# Designing a nanobody against co-chaperonin GroES

Target, GroES: MSDQATTLKIKPLGDRILVKREEEASTARGGIILPDTAKKKQDRAEVLALGTGKKDDKGQQLPFEVQVGNIVLIDKYSGQELTVEGEEYVIVQMSEVIAVLQ

Starting nanobody, numbered sequentially along the chain: QVQLQESGGGSVQAGGSLTLSCAASGYTFSNHVMGWFRQAPGKENEGVAAITAKLGHTTYADSVKGRFTISRDNAKDTVYLRMNSLKPEDTAIYYCASLSQFTLEEEDVDYWGQGTQVTVSS

Here is the predicted structure of the unmutated complex.
Amino acid sequence: MSDQATTLKIKPLGDRILVKREEEASTARGGIILPDTAKKKQDRAEVLALGTGKKDDKGQQLPFEVQVGNIVLIDKYSGQELTVEGEEYVIVQMSEVIAVLQ
Amino acid sequence: QVQLQESGGGSVQAGGSLTLSCAASGYTFSNHVMGWFRQAPGKENEGVAAITAKLGHTTYADSVKGRFTISRDNAKDTVYLRMNSLKPEDTAIYYCASLSQFTLEEEDVDYWGQGTQVTVSS
């Protein structure tokens, strides 16, 4: 057992996935440094982990429509945000994913 | 067949720097999370750093934060580990790894490299 992993030890459940939003640059147009509270949330996110999955009414495993490493489009206000060691992540349900961009 | 080939290992004095490279082939490198693991003599394998496939988000073991930097070049199918301020306790065989998800967990490794020795002398 190792305590060396500093990544999120969050395993999404059901049809949830773990994503991380694309980060806006810290320098605003015109050279002004934006504080973190003024930065916009990005619509695009990278899929980092898939949940355990979900079953249909007949008990069959529903496949995820995304894979780790995909770029997805999600609503700016979708999902449960969380911060681990200063890094922000989002857990979203598959229904909250609007599109796979690649 | 997937191949991960490390290079750049060697011996260096404490406080020195080395950069490891890992060339990948046999799959679409740009779709995969990549990482570095290490195994010191008599110790368990440990995750060092990982980097996401597209946006390049990174995570590090606490023991190397601020000293090591993982990066990738998807046009060259290569992942790098720049190691600065090296300490004798960084002595280990370093392995490039392809991961199924963004973690530093050995259980999530799909493919391993052959390993490259890094030796840091005091």

All structures and binding outcomes here are computed, not measured.

## CDR2 and CDR3 along the target's Glu46 strand

Q: By your best estimate, does A53Q in the binder strengthen, weaken or preserve binding?

A: Weakens, by this prediction, so the starting design remains the running best. In CDR2, Gln53 keeps alanine's backbone hydrogen bond to target Glu46, meets target Val68 and Gly69, and hydrogen-bonds to that valine's backbone. The added contacts do not explain the loss.

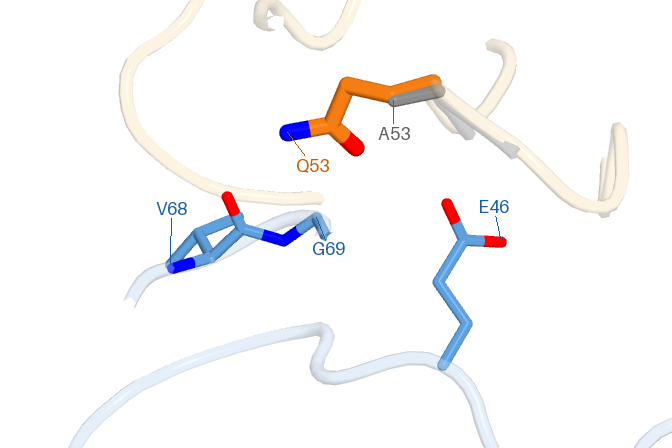
A53Q, with the old side chain gray, the new one orange, and target Glu46, Val68 and Gly69 blue. Dashes in these pictures mark polar contacts in a single prediction; the text follows the consensus of the predictions, so the two can differ.

Q: What verdict would you give K54N+Q101F?

A: Unfavourable; predicted binding goes down. Binder Asn54 no longer rests against target Glu46, while Phe101 in CDR3 reaches beyond target Ala49 to Lys9 and Leu18. The pose shifts, breaking binder Phe102's backbone bond with target Leu48 and binder Lys65's salt bridge with target Glu85. Either mutation could be responsible.

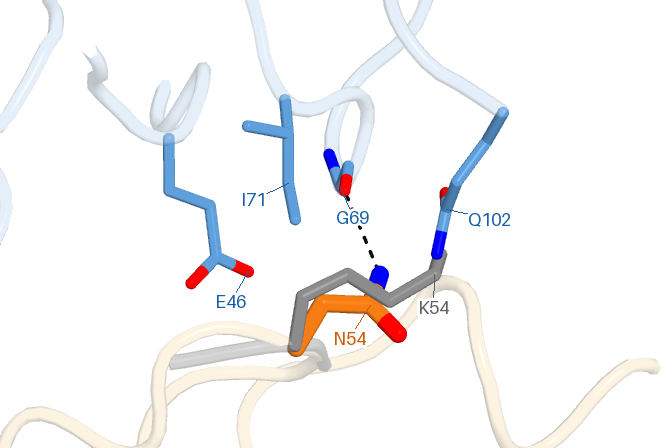
K54N beside target Glu46, Gly69, Ile71 and Gln102.

Q: Up, down or flat: binding after S100T?

A: Flat, as modelled, and serine stays. Either residue at this CDR3 position only grazes target Val68, so the extra methyl probably has little to act on.

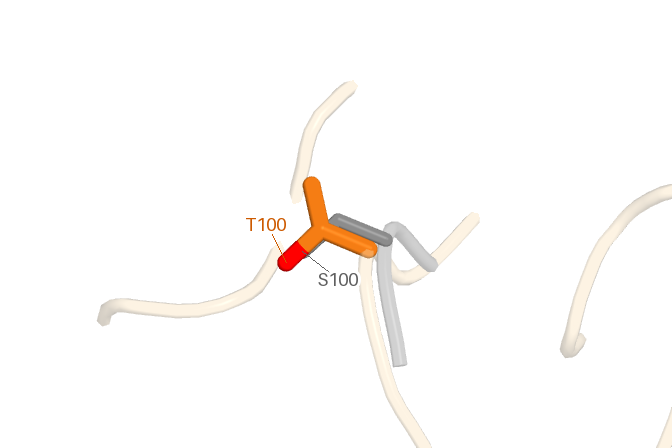
S100T, with no target residue near enough to draw.

Q: Does F102L undermine what the running best already does well?

A: Yes, predicted binding falls sharply. Binder Phe102 lies against target Leu48 and pairs with it backbone to backbone, whereas the leucine variant cannot be placed reliably. A broad aromatic ring may be needed to seat this stretch of CDR3.

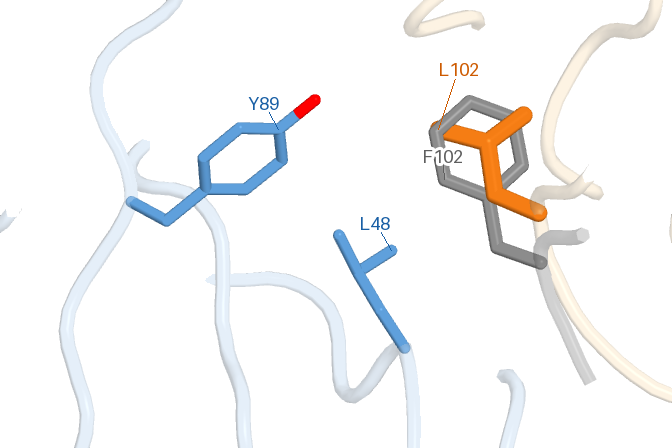
F102L beside target Leu48 and Tyr89.

Q: Would Q101E+F102Y make a stronger or a weaker candidate?

A: Stronger, the prediction suggests, and it becomes the running best. Binder Glu101 keeps the contact with target Ala49, adding a salt bridge to target Lys11 and a hydrogen bond to the target's Leu50 backbone. Tyr102 holds target Leu48 as phenylalanine did, and binder Glu107 gains a bridge to target Lys9. Charge pairing plausibly helps, though this step does not separate the mutations.

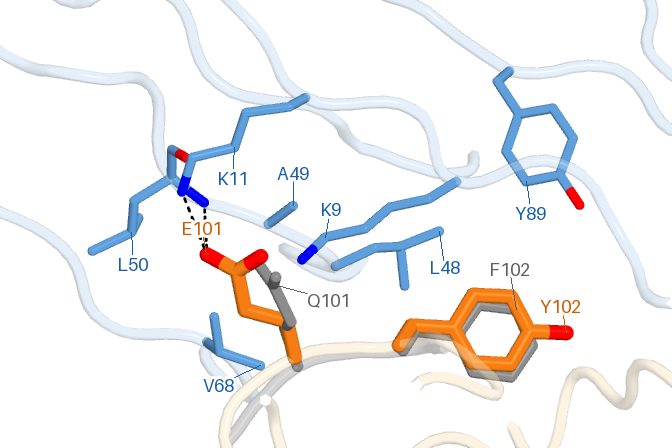
Q101E+F102Y among target Lys9, Lys11, Leu48, Ala49 and Leu50.

## CDR1 and the loops around the target's Lys9 and Leu48

Q: Would you estimate that N31T strengthens, weakens or preserves binding?

A: Weakens, by the computed estimate. Asparagine and threonine at this CDR1 position both merely skim target Val68 and Gly69, so the contacts leave the drop unexplained.

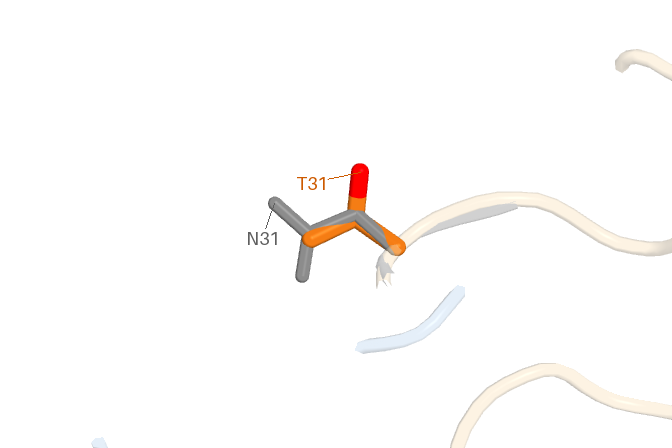
N31T, with no target residue close enough to show.

Q: What is your verdict on D108E?

A: Neutral; predicted binding is flat, and Asp108 stays in CDR3. The longer glutamate loses the salt bridge to target Lys9 and finds no lasting partner. That bridge seems dispensable, perhaps because binder Glu107 also pairs with the lysine.

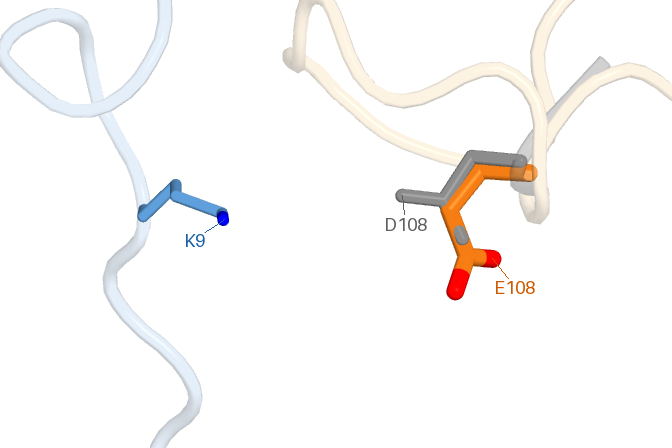
D108E near target Lys9.

Q: Is binding up, down or flat after T52R+T103Q?

A: Far down, in the prediction, with no dependable binding pose. Binder Thr52 had hydrogen-bonded to target Glu46 and nestled against Leu48, while binder Thr103 touched target Lys9. Arginine may be too bulky for the threonine's site despite the nearby acid, but the blame cannot be divided here.

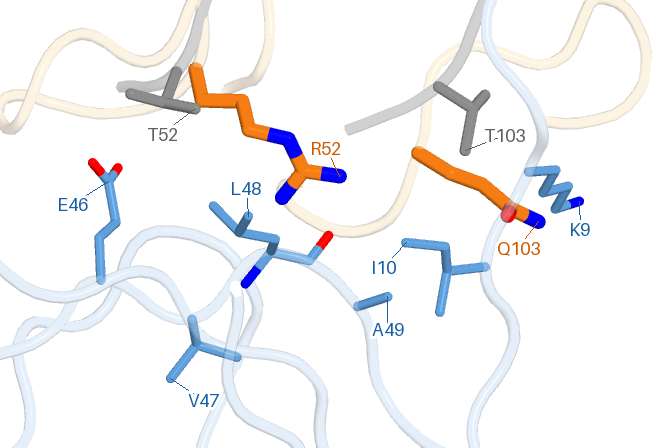
T52R+T103Q laid onto the earlier pose, near target Lys9, Glu46 and Leu48.

Q: Does S100R+Y102F undermine the running best?

A: No, its predicted binding keeps pace, though neither mutation is carried forward. Binder Arg100 only brushes target Val68, as serine did, and Phe102 retains tyrosine's contacts with target Leu48. The tyrosine hydroxyl therefore looks optional.

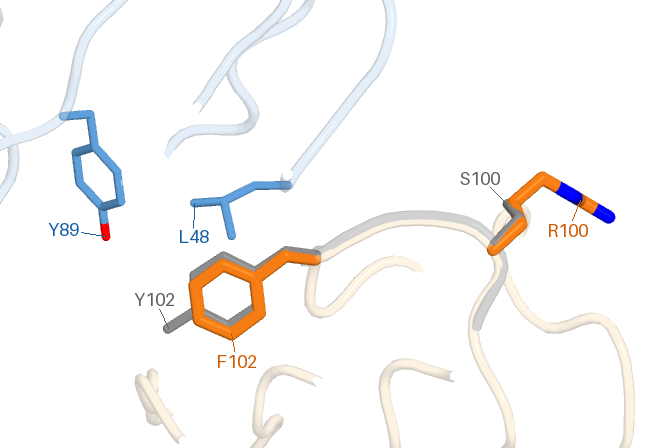
S100R+Y102F with target Leu48 and Tyr89.

Q: Would the T103S variant be a stronger or a weaker candidate?

A: Stronger, as modelled, and it is the new running best. Without the methyl, binder residue 103 gives up steady contact with target Lys9, and binder Glu101 gains a salt bridge to that lysine while losing its bond to target Leu50. The smaller side chain may let the charges meet.

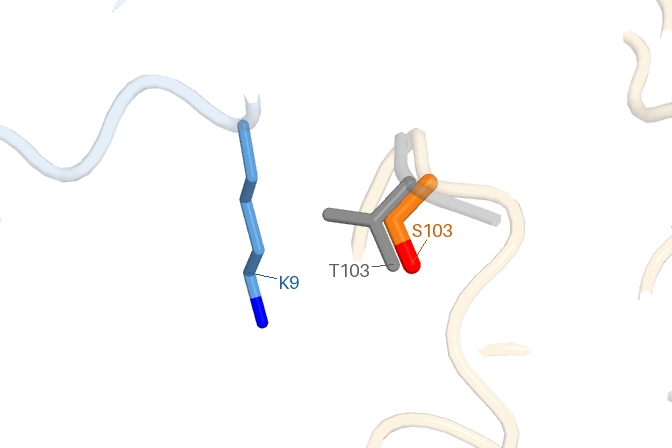
T103S near target Lys9.

Q: What is your best estimate for E101S: binding strengthened, weakened or preserved?

A: Weakened, by this prediction. Binder Ser101 still touches target Ala49 but cannot form glutamate's salt bridges to target Lys9 and Lys11, and binder Glu107 also loses its bridge to Lys9. This single mutation supports a real role for negative charge at 101.

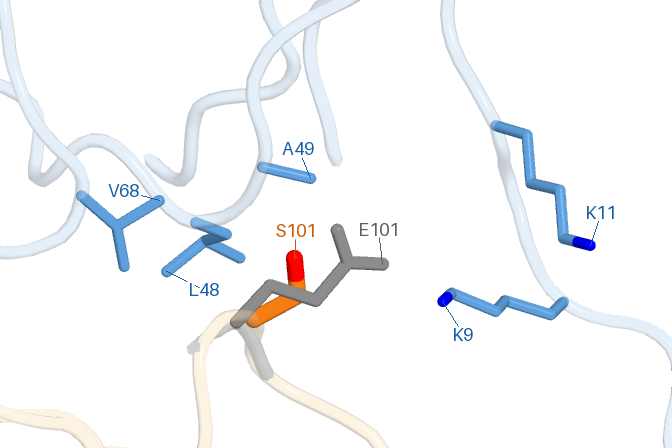
E101S among target Lys9, Lys11, Leu48 and Ala49.

Q: What verdict does K54S+D108W deserve?

A: Very unfavourable; predicted binding drops steeply. Binder Ser54 keeps lysine's partners, but Trp108 trades the bridge to target Lys9 for a glancing touch on Lys11. Binder Glu101 and Glu107 lose their bridges to Lys9 too. Disrupting the whole charged cluster may cost more than D108E did, although K54S could also contribute.

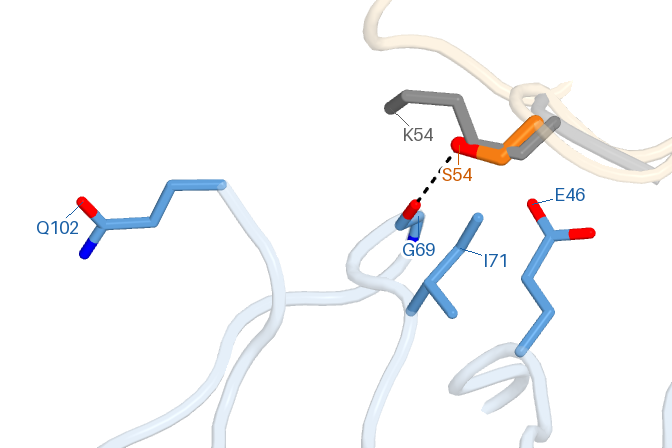
K54S beside target Glu46, Gly69, Ile71 and Gln102.

## The CDR2 face and the middle of CDR3

Q: Up, down or flat: where does H57F take binding?

A: Up, as computed, and the mutation joins the running best. Like histidine, Phe57 in CDR2 lies against target Lys20, and the backbone of binder Tyr60 regains a hydrogen bond to target Thr7 that was lost with T103S. A nonpolar ring may better suit the lysine's hydrocarbon stem.

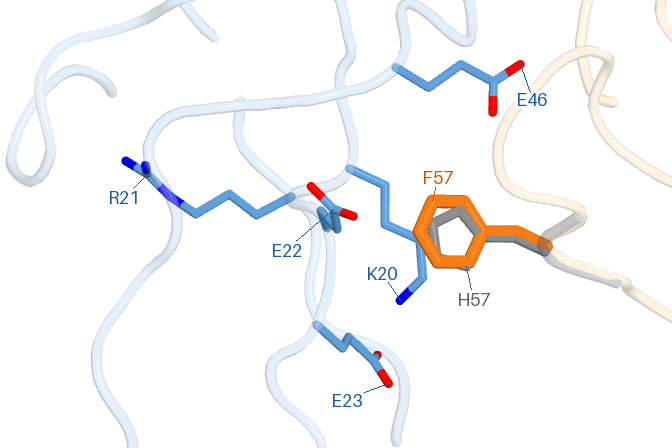
H57F near target Lys20, Arg21, Glu22 and Glu23.

Q: Does T52Y undercut the running best's hold on the target?

A: Yes, severely, in the prediction. No trustworthy pose emerges. The large ring probably cannot fit where the binder's threonine sits against target Leu48 and hydrogen-bonds to Glu46.

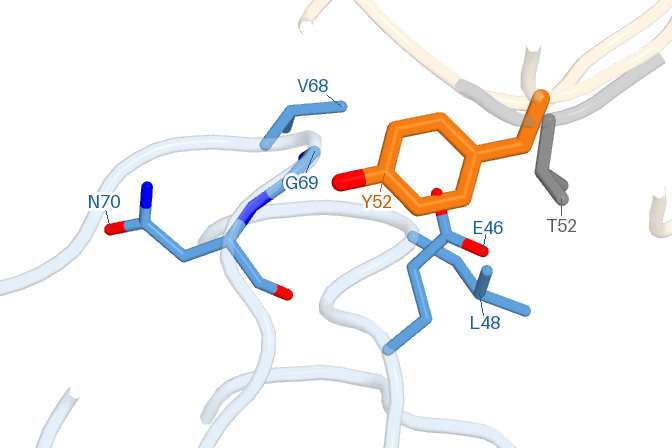
T52Y laid onto the earlier pose, among target Glu46, Leu48, Val68 and Gly69.

Q: Is the L55I variant a stronger or a weaker candidate?

A: Neither; it is predicted to be equivalent, so leucine stays. Binder Ile55 covers the same target residues, Glu22, Glu46 and Ile71, and keeps the backbone bond to Glu46. Either branching of this hydrophobic side chain appears to fit.

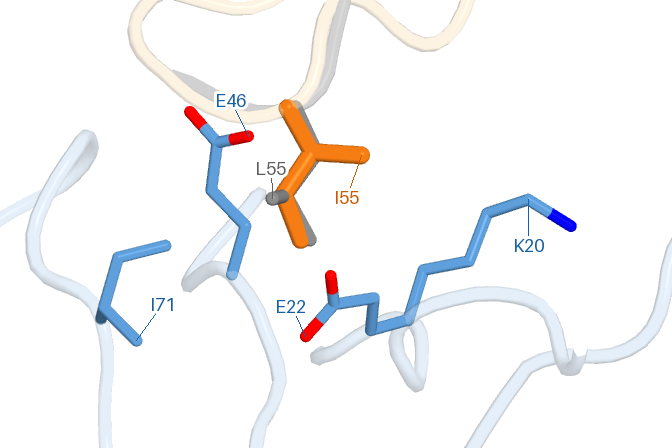
L55I among target Lys20, Glu22, Glu46 and Ile71.

Q: Do you expect T52P to strengthen, weaken or preserve binding?

A: Weaken it greatly, by the computed estimate. Binder Pro52 hardly reaches target Glu46 or Leu48 and has no hydroxyl to offer the acid. Compactness alone seems insufficient, and proline may also strain the loop.

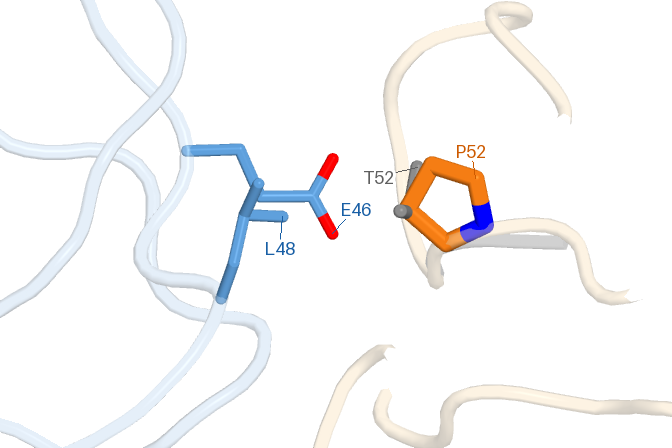
T52P beside target Glu46 and Leu48.

Q: How would you judge E105K for binding?

A: Neutral; modelled binding is flat, and glutamate stays. Binder Glu105 only skirts target Thr7 and Lys9, while the new lysine leans on Lys9. Tolerance of a charge reversal suggests that this CDR3 position lies outside the salt-bridge cluster.

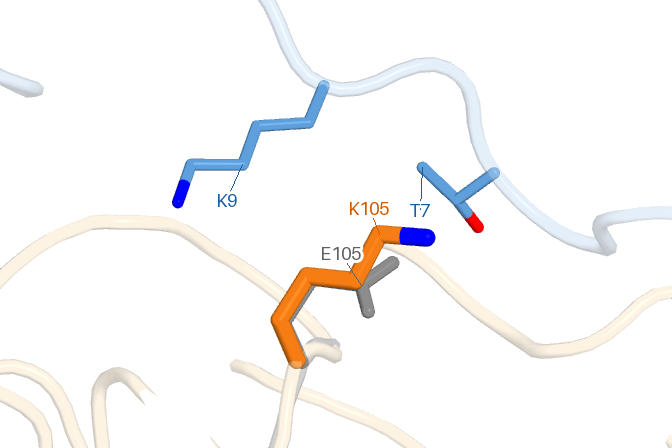
E105K near target Thr7 and Lys9.

Q: After T52L+Y102L, is binding up, down or flat?

A: Far down, as predicted, and the variant finds no convincing placement. The leucines remove the binder hydroxyl that served target Glu46 and the ring that lay on target Leu48. Single mutations at both positions were already damaging, so either might suffice.

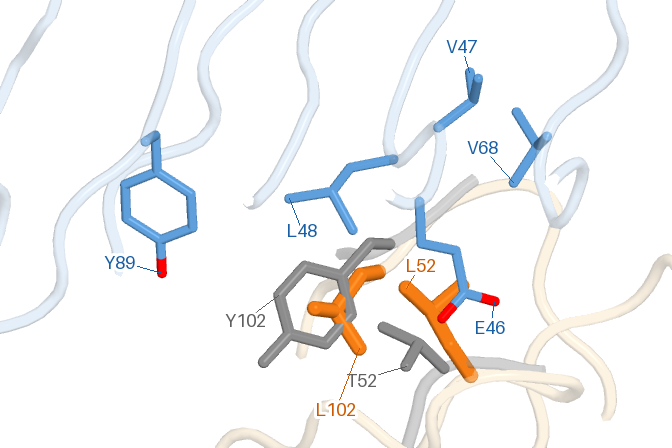
T52L+Y102L laid onto the earlier pose, near target Glu46, Leu48 and Tyr89.

## The whole interface

The overall best design carries H57F+Q101E+F102Y+T103S. It is predicted to bind far better than the starting nanobody, with a confidently modelled interface.

Final sequence: QVQLQESGGGSVQAGGSLTLSCAASGYTFSNHVMGWFRQAPGKENEGVAAITAKLGFTTYADSVKGRFTISRDNAKDTVYLRMNSLKPEDTAIYYCASLSEYSLEEEDVDYWGQGTQVTVSS

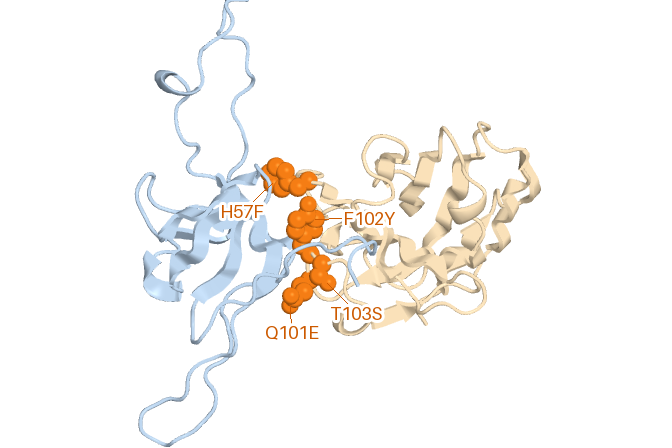
The final complex, with the target pale blue, the binder pale orange and side chains that differ from the start as orange spheres.

The predictions favour a binder that grips the target's Glu46 and Leu48. In CDR2, that means a small hydrogen-bonding threonine at 52, with the backbone of residues 53 to 55 also bonding to target Glu46. Ala53 and Lys54 are best retained, leucine or isoleucine serves at 55, and phenylalanine at 57 suits target Lys20.

In CDR3, they favour phenylalanine or tyrosine at 102 against target Leu48, glutamate at 101 facing target Lys9 and Lys11, and a small serine at 103. Binder Glu107 and Asp108 complete the acidic cluster, while positions 100 and 105 tolerate the changes tried.

The predictions argue against bulk or proline at binder position 52, leucine at 102, threonine at 31, and mutations that strip several salt bridges from the target's lysines.